Substitutions in a minibinder against Thermus phosphoenolpyruvate synthase

The target is phosphoenolpyruvate synthase from Thermus, possibly a single domain of it.

Target sequence: MVNPGLTPLAQAEGQGEVLLLRQAQELGFPVKGTWVVGLWEEFAHLNNLAERIGRLFQGVFGVRIDEERLLLAAEEAKRAVRESYLLPERAEAFLEALGGRGPFLVRRAGEGVYHPAQTPREALFALKRLWAEAFRVEAILERYPALLPPPPALTVLVQEVTTLPPPEGGLLEDPFLSLDLSQALGQKVVAYTWEGALLRIESARGG

Starting binder sequence: SEEGRKQVEALIDAALEAAQSAPDDEYDEMEAAVRKIRAEGAKSVEEGMEVFRKNLSPEALKRVEDQYEKNQ

Structure prediction before any mutation:
């Protein structure tokens, strides 16, 4: 009954990598269990993050950028995100939807950095970590004066794998699959795999 | 062994819960130690805690210990 905030890839609406992965799956490429997480707006609203983070940055961007306060505010914003809560029933539904499955990779759509998660609970912790990483100083400066990223920028993928890769360098470019996939999709892409599963599709510039 | 496995999972959950309020470097330490607990196949809380003692800074270790005790 309770919506888990996870949408199976086959039913997901989206653009960018979400669309590419869904199309690849429809075409029979080896996309394993993949879910799109759409919980950021609810989470941010529930925890009043717009106001809380806004207060952290008061005075940072006045006449000149106060670099010391910027660094502190960014760290506090990341902590605010990690320490905030989903509704208990939402968190339970998330865990039940992934129950009996795993391990997973958890990553923001369109990006290659991932967090391994052995269990659904670890995937839930990784979700909050990925959201918090959007409040690094560099990310804040890129979107200022908006302090919160728009929801599409915080789309998260939970992807089932057979074994966990190392925390870095585990998703390998697959040149042959990239060629086949580019032809099938009608645009130039780079496919990244782990143990034969297609996990990441990167659109080539100008493609 | 099933009961020991459940206890190890509870220890791991406590570590990751503690990591939520920790600096990024301590979070990374805790995640790496959790992967090591799983790779070594720890079968009891004592074995899991020994991995944490060997691999965490004193600050990170205290966070994990405090959280695990709180959860009990």
């Amino acid at each position: 009954m309770v919506n888990p905030g996870l949408t199976p890839l086959a039913q997901a609406e989206g653009q960018g990598e979400v669309l590419l992965l869904r199309q690849a799956q429809e075409l029979g490429f080896p996309v394993k269990g993949t879910w799109v997480v759409g919980l950021w707006e609810e989470f941010a609203h529930l925890n009043n993050l717009a106001e809380r983070i806004g207060r952290l940055f008061q005075g940072v961007f006045g006449v000149r950028i106060d670099e010391e306060r910027l660094l502190l505010a960014a760290e506090e914003a990341k902590r605010a995100v990690r320490e905030s809560y989903l509704l208990p029933e939402r968190a339970e539904a998330f865990l039940e939807a992934l129950g009996g499955r795993g391990p997973f990779l958890v990553r923001r759509a369109g990006e290659g950095v991932y967090h391994p998660a052995q269990t659904p609970r670890e995937a839930l912790f990784a979700l909050k970590r990925l959201w918090a990483e959007a409040f690094r100083v560099e990310a804040i400066l890129e979107r200022y004066p908006a302090l919160l990223p728009p929801p599409p920028a915080l789309t998260v993928l939970v992807q089932e794998v057979t074994t966990l890769p190392p925390p870095e360098g585990g998703l390998l470019e697959d040149p042959f699959l990239s060629l086949d996939l580019s032809q099938a999709l009608g645009q130039k892409v780079v496919a990244y795999t782990w143990e034969g599963a297609l996990l990441r599709i990167e659109s080539a510039r100008g493609g | 062994s099933e009961e020991g496995r459940k206890q190890v999972e509870a220890l791991i959950d406590a570590a990751l819960e503690a990591a939520q309020s920790a600096p990024d470097d301590e979070y990374d330490e805790m995640e790496a130690a959790v992967r090591k607990i799983r790779a070594e196949g720890a079968k009891s809380v004592e074995e899991g805690m020994e991995v944490f003692r060997k691999n965490l800074s004193p600050e990170a270790l205290k966070r994990v210990e405090d959280q695990y005790e709180k959860n009990q």

All structures and binding outcomes here are computed predictions, and none has been measured in an experiment.

Q: The binder's I12 only grazes the target's E122, while its D24 forms salt bridges with the target's K78 and R82 and lies near the like-charged E75. What does I12→M + D24→L do?

A: The predicted effect is strongly negative, and the starting design remains the baseline. The variant cannot be placed on the target with confidence. Losing the salt bridges is a plausible cause, but the two substitutions are not tested separately.

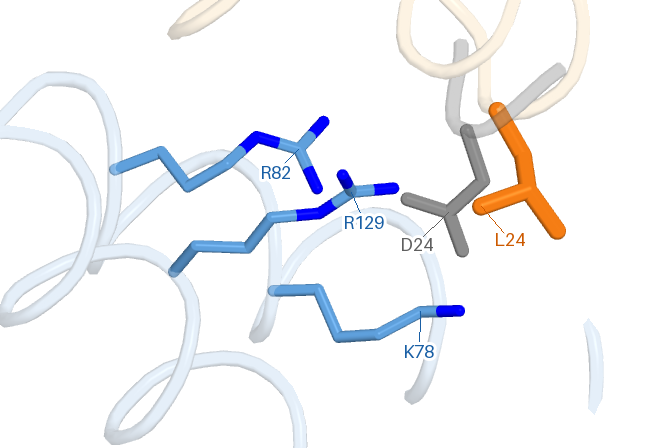
D24→L near the target's K78, R82 and R129, with the variant overlaid on the baseline pose, the old side chain gray, the new one orange and target residues blue. Each close-up shows one of several predicted models, with close polar atoms joined by dashes; a bond that most other predictions lack is treated as absent in the text.

Q: In the binder's second helix, R35 rests against P167 in a target loop. How does R35→M fare?

A: It ranks lower than the baseline. M35 hardly reaches P167, which suggests that a flexible hydrophobic chain is not enough to engage this loop.

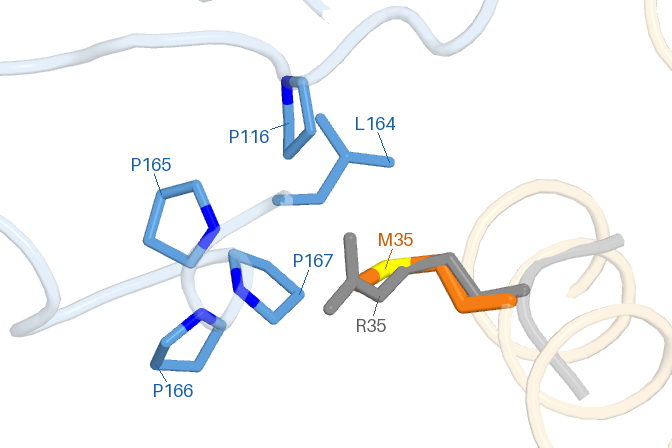
R35→M beside the target's P116 and L164 to P167.

Q: One turn along, the binder's R38 lies against the target's Q118 and forms a salt bridge with E122. What follows from R38→H?

A: Predicted affinity increases, and this variant becomes the baseline. H38 packs against both Q118 and E122 and hydrogen bonds to E122. The binder's I12 now meets E122 in place of L16, and its E9 no longer sits close to that like charge. A compact polar ring may fit here better than a long arginine, even at the cost of a salt bridge.

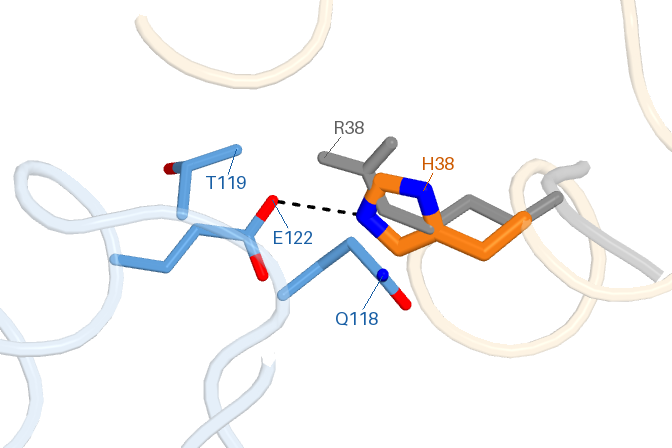
R38→H with the target's Q118, T119 and E122.

Q: The binder's E9, in the first helix, brushes the target's T119, and its E31, in the second, packs against the target's R129 in a salt bridge. What happens with E9→P + E31→D?

A: The calculation disfavors the pair. P9 has no lasting target contact, and D31 keeps the salt bridge without the packing. The binder's I12 and R35 also lose their packing on the target. Proline may disturb the helix and aspartate may be too short, though this variant cannot apportion the blame.

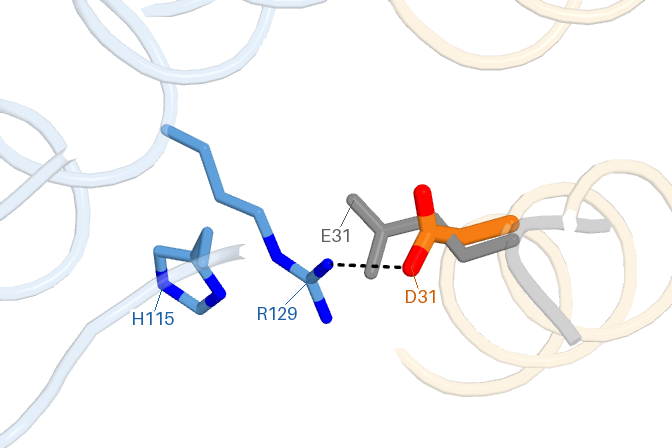
E31→D with the target's H115 and R129.

Q: What about E31→D alone, shortening the binder side chain that leans on the target's R129 and pairs with its charge?

A: This is also predicted to be deleterious, so the baseline keeps E31. D31 retains both the packing and the salt bridge, and the contacts do not explain the decline. The shorter chain may meet arginine with poorer geometry.

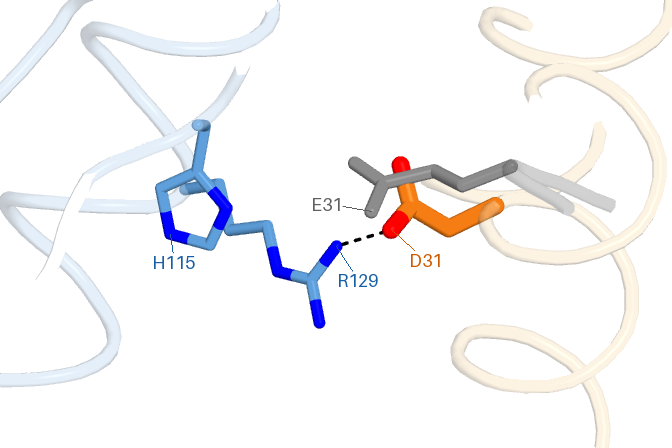
The single substitution E31→D near the target's H115 and R129.

Q: A19, in the binder's first helix, makes only glancing contact with the target's R82. How does A19→E compare with the baseline?

A: It ranks far lower. E19 still only skims R82 and forms no salt bridge. Among other shifts, the binder's E17 leaves the target's F125, but the contacts do not clearly account for so large a drop. Perhaps the binder has trouble housing a bigger, charged side chain here.

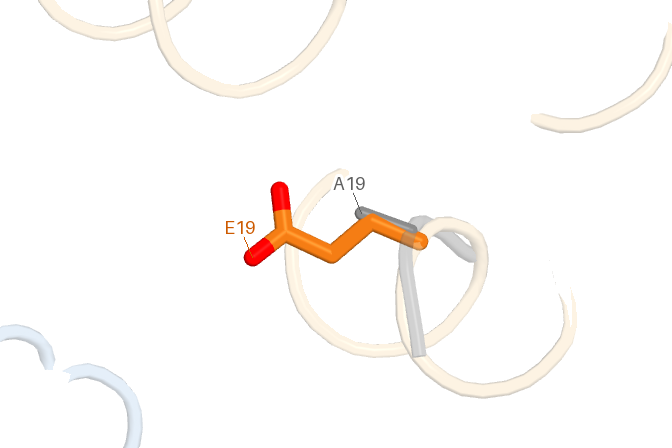
A19→E, with no target residue near enough to draw.

Q: Y27, in the binder's second helix, lies against the target's R82 and R129. What is the effect of Y27→W?

A: Predicted affinity decreases, and Y27 stays. W27 touches the same arginines, and the binder's Q20 even gains a hydrogen bond to the target's K128. The contacts offer no clear reason, although the larger ring may fit less comfortably.

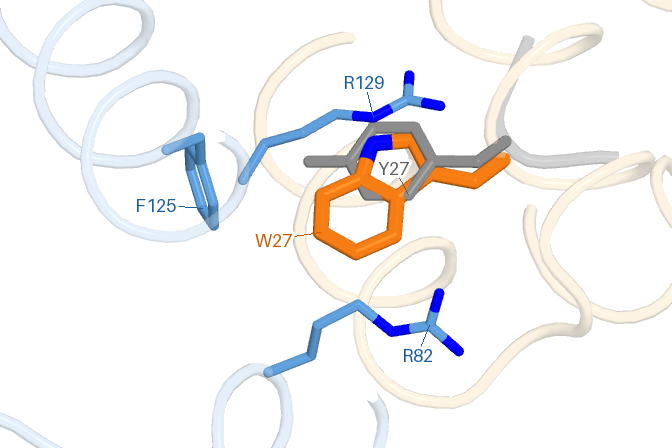
Y27→W among the target's R82, F125 and R129.

Q: The binder's H38 sits against the target's Q118 and E122, hydrogen bonding to the latter. What does H38→D bring?

A: The calculation strongly disfavors it. D38 still touches Q118, but the hydrogen bond gives way to a negative charge beside E122, making repulsion a likely cause. Farther off, the binder's S21 and A22 lose contacts with the target's E83 and R82, respectively.

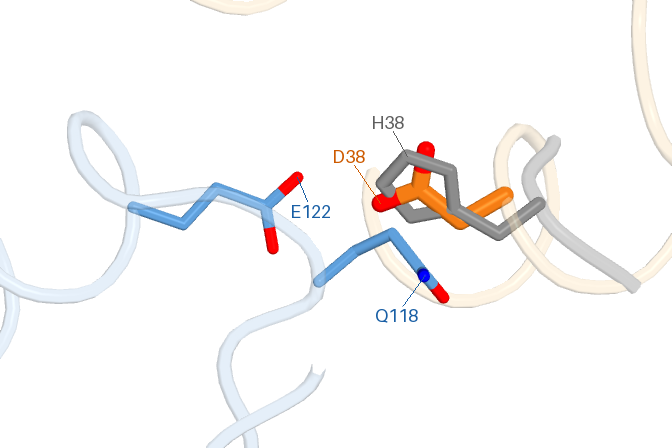
H38→D with the target's Q118 and E122.

Q: The baseline still has R35 resting on the target's P167. How does R35→F turn out?

A: The predicted effect is positive, and F35 joins H38 in the baseline. The ring lies along the target's L164, P165, P166 and P167. The binder's H38 now reaches L164 too, and its E31 trades packing on the target's R129 for packing and a hydrogen bond with H115, keeping its salt bridge. Since methionine ranks lower here, the gain probably reflects a broad, flat ring against the prolines more than hydrophobicity alone.

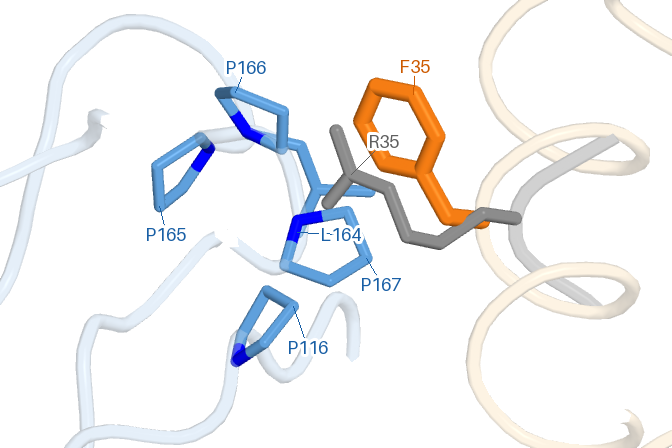
R35→F beside the target's P116 and L164 to P167.

Q: The binder's E31 now links the target's H115 and R129. What comes of E31→G?

A: Predicted affinity decreases sharply. G31 makes only faint contact with the target's F125 and R129, and the hydrogen bond and salt bridge are gone. The binder's A19 and Y27 settle against F125, while its Q20 lets go of F125 and the target's R82. The missing side chain probably matters, and glycine may also loosen the helix.

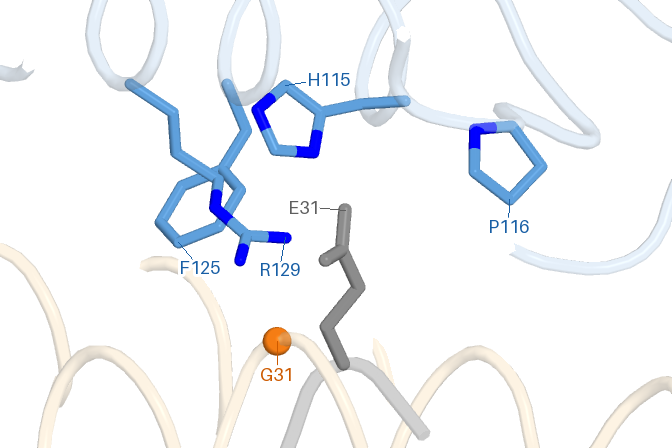
E31→G with the target's H115, P116, F125 and R129.

Q: With F35 in place and the binder's E31 engaging both H115 and R129 of the target, where does E31→D rank?

A: It ranks below the baseline. D31 holds the salt bridge to R129 but loses H115. Glutamate's extra methylene seems to supply the reach needed to serve both partners.

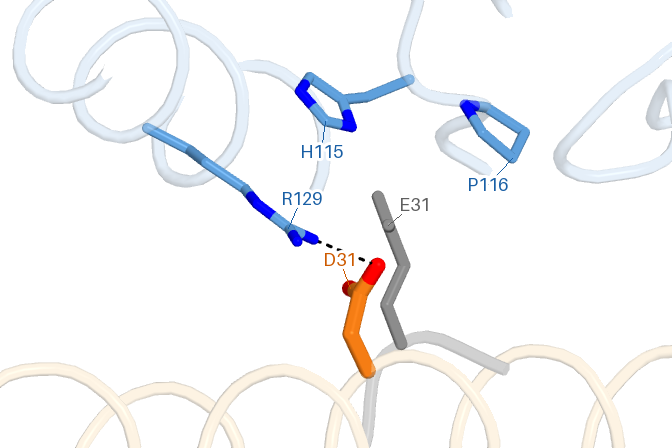
E31→D near the target's H115, P116 and R129.

Q: The binder's I12 leans on the target's E122, and its E31 spans the target's H115 and R129. What is predicted for I12→R + E31→Y?

A: The combination is predicted to be deleterious. R12 forms a salt bridge with E122, while Y31 lies against R129 and hydrogen bonds to the backbone of the target's F125. However, position 31 gives up H115 and its salt bridge, and the binder's Q20 and A22 lose their backbone hydrogen bonds to the target's R82. These losses may outweigh the gains, but neither substitution can be singled out.

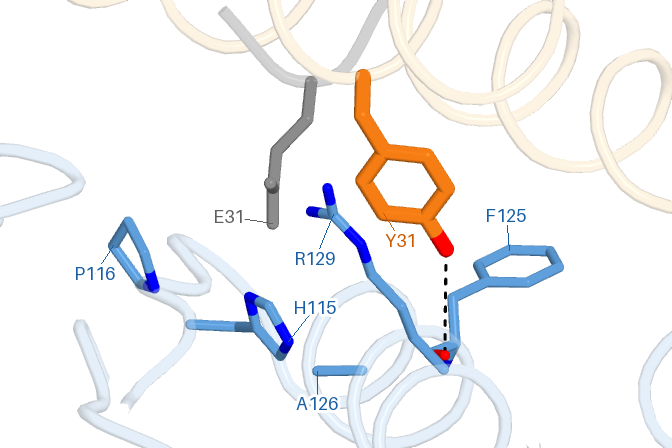
E31→Y with the target's H115, F125, A126 and R129.

Q: Suppose the binder's E31, with its hydrogen bond to the target's H115 and salt bridge to R129, becomes hydrophobic. How does E31→L do?

A: The predicted effect is negative, and E31 is retained. L31 nestles against the target's F125 and R129 but can make neither polar bond. The binder's D28 also loses its salt bridge to R129, and its D24 switches from the target's K78 to R79. Nonpolar contact apparently cannot replace the polar network.

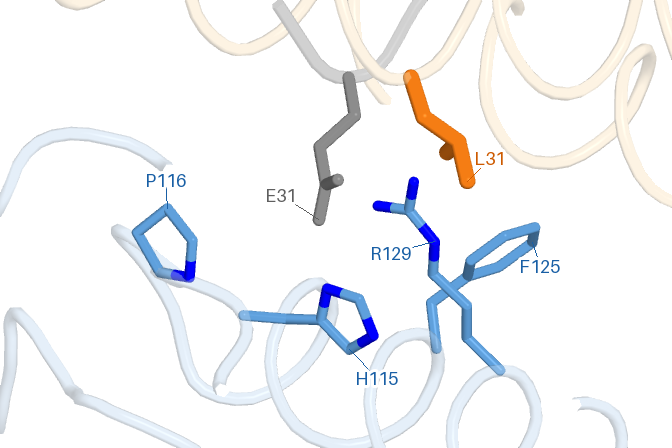
E31→L with the target's H115, P116, F125 and R129.

Q: The ring of the binder's Y27 rests on the target's R82 and R129. What happens with Y27→Q?

A: It is predicted to be about neutral, and the baseline keeps Y27. Q27 stays against R82 and hydrogen bonds to R129, which may offset the lost ring contact. Taken with the tryptophan variant, this suggests that an aromatic ring is not essential and that extra bulk does not help.

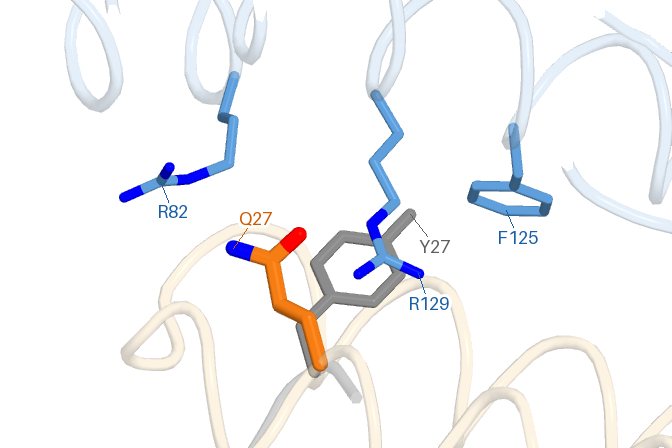
Y27→Q among the target's R82, F125 and R129.

Q: The binder's H38 touches the target's Q118, E122 and L164, with a hydrogen bond to E122. What does H38→T do?

A: It is predicted to be highly deleterious. No reliable bound arrangement emerges, so there are no new contacts to read. Threonine may be too short to span these partners, and its branched side chain is less suited to a helix.

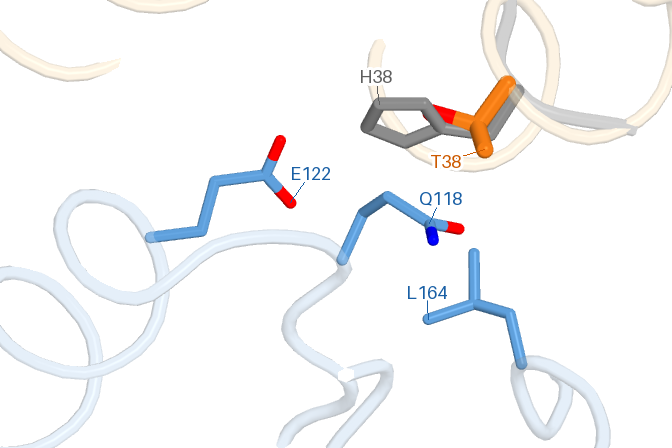
H38→T near the target's Q118, E122 and L164, with the variant overlaid on the baseline pose.

Q: The binder's Q20 touches the target's F125 and makes a backbone hydrogen bond to R82, while its D28 pairs with the target's R129. How does Q20→E + D28→H fare?

A: The variant ranks far lower, and it sits on the target differently. E20 takes up a salt bridge with R129 and touches the target's E122 and F125. H28 meets the target's P88 and E92, hydrogen bonding to E92. Moving a negative charge from one helix to the other may encourage this shift, though the separate effects are unknown.

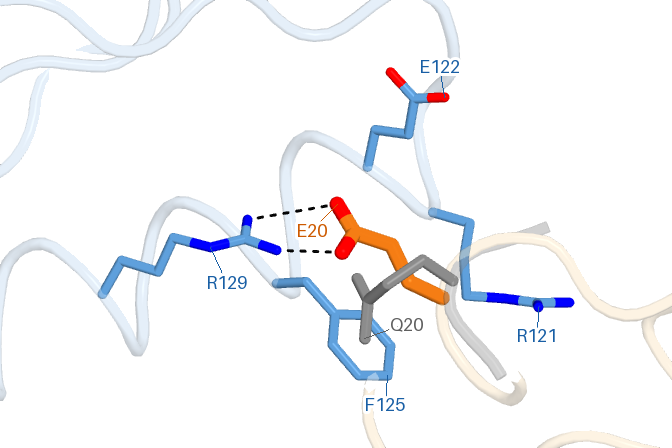
Q20→E near the target's R121, E122, F125 and R129, with the baseline binder overlaid on the variant's pose.

Q: The binder's E9 lightly touches the target's T119, and its E40, in the second helix, has no consistent target contact. What results from E9→Q + E40→Q?

A: The calculation favors the pair, and both enter the baseline. Q9 packs against T119 and hydrogen bonds to the target's E122, although the binder's D13 now lies near that like charge. Q40 remains without a steady partner. An amide can donate a hydrogen bond to E122 where a carboxylate cannot, which points to Q9, but neither substitution is isolated and the reduced negative charge overall may also help.

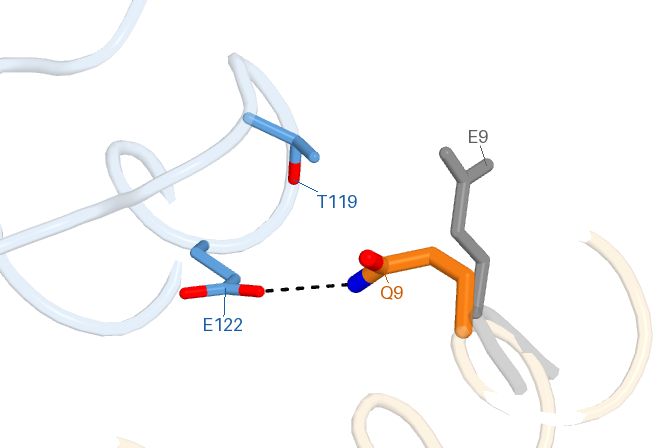
E9→Q with the target's T119 and E122.

The best design overall carries E9→Q + R35→F + R38→H + E40→Q. It ranks far higher than the starting design, and its interface is predicted with confidence.

Final binder sequence: SEEGRKQVQALIDAALEAAQSAPDDEYDEMEAAVFKIHAQGAKSVEEGMEVFRKNLSPEALKRVEDQYEKNQ

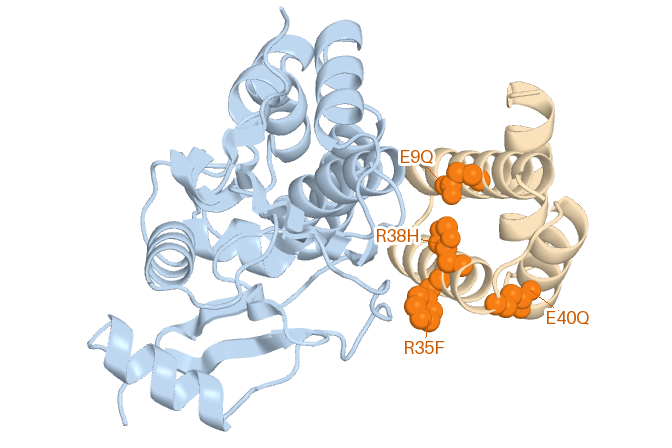
The final complex, with the target pale blue, the binder pale orange and side chains that differ from the start shown as orange spheres.

The predictions favor a binder that meets this target's basic residues with acids: D13 against the target's R121, D24 against K78 and R82, and D28 and E31 against R129. At binder position 31, glutamate, which also reaches the target's H115, outranks every replacement tried. The binder's L16, E17 and Q20 cover the target's F125, and the backbone of residues 20 to 22 hydrogen bonds to the target's R79 and R82. Tyrosine or glutamine serves at binder position 27.

The favored additions are a flat aromatic ring at position 35 for the target's proline-rich loop, histidine at 38 for its Q118, E122 and L164, and, less certainly, a neutral amide at 9 for its T119 and E122. The predictions argue against aspartate or threonine at 38, methionine at 35, tryptophan at 27 and glutamate at 19. They also suggest keeping the acids at 24 and 28, though that evidence comes only from paired substitutions.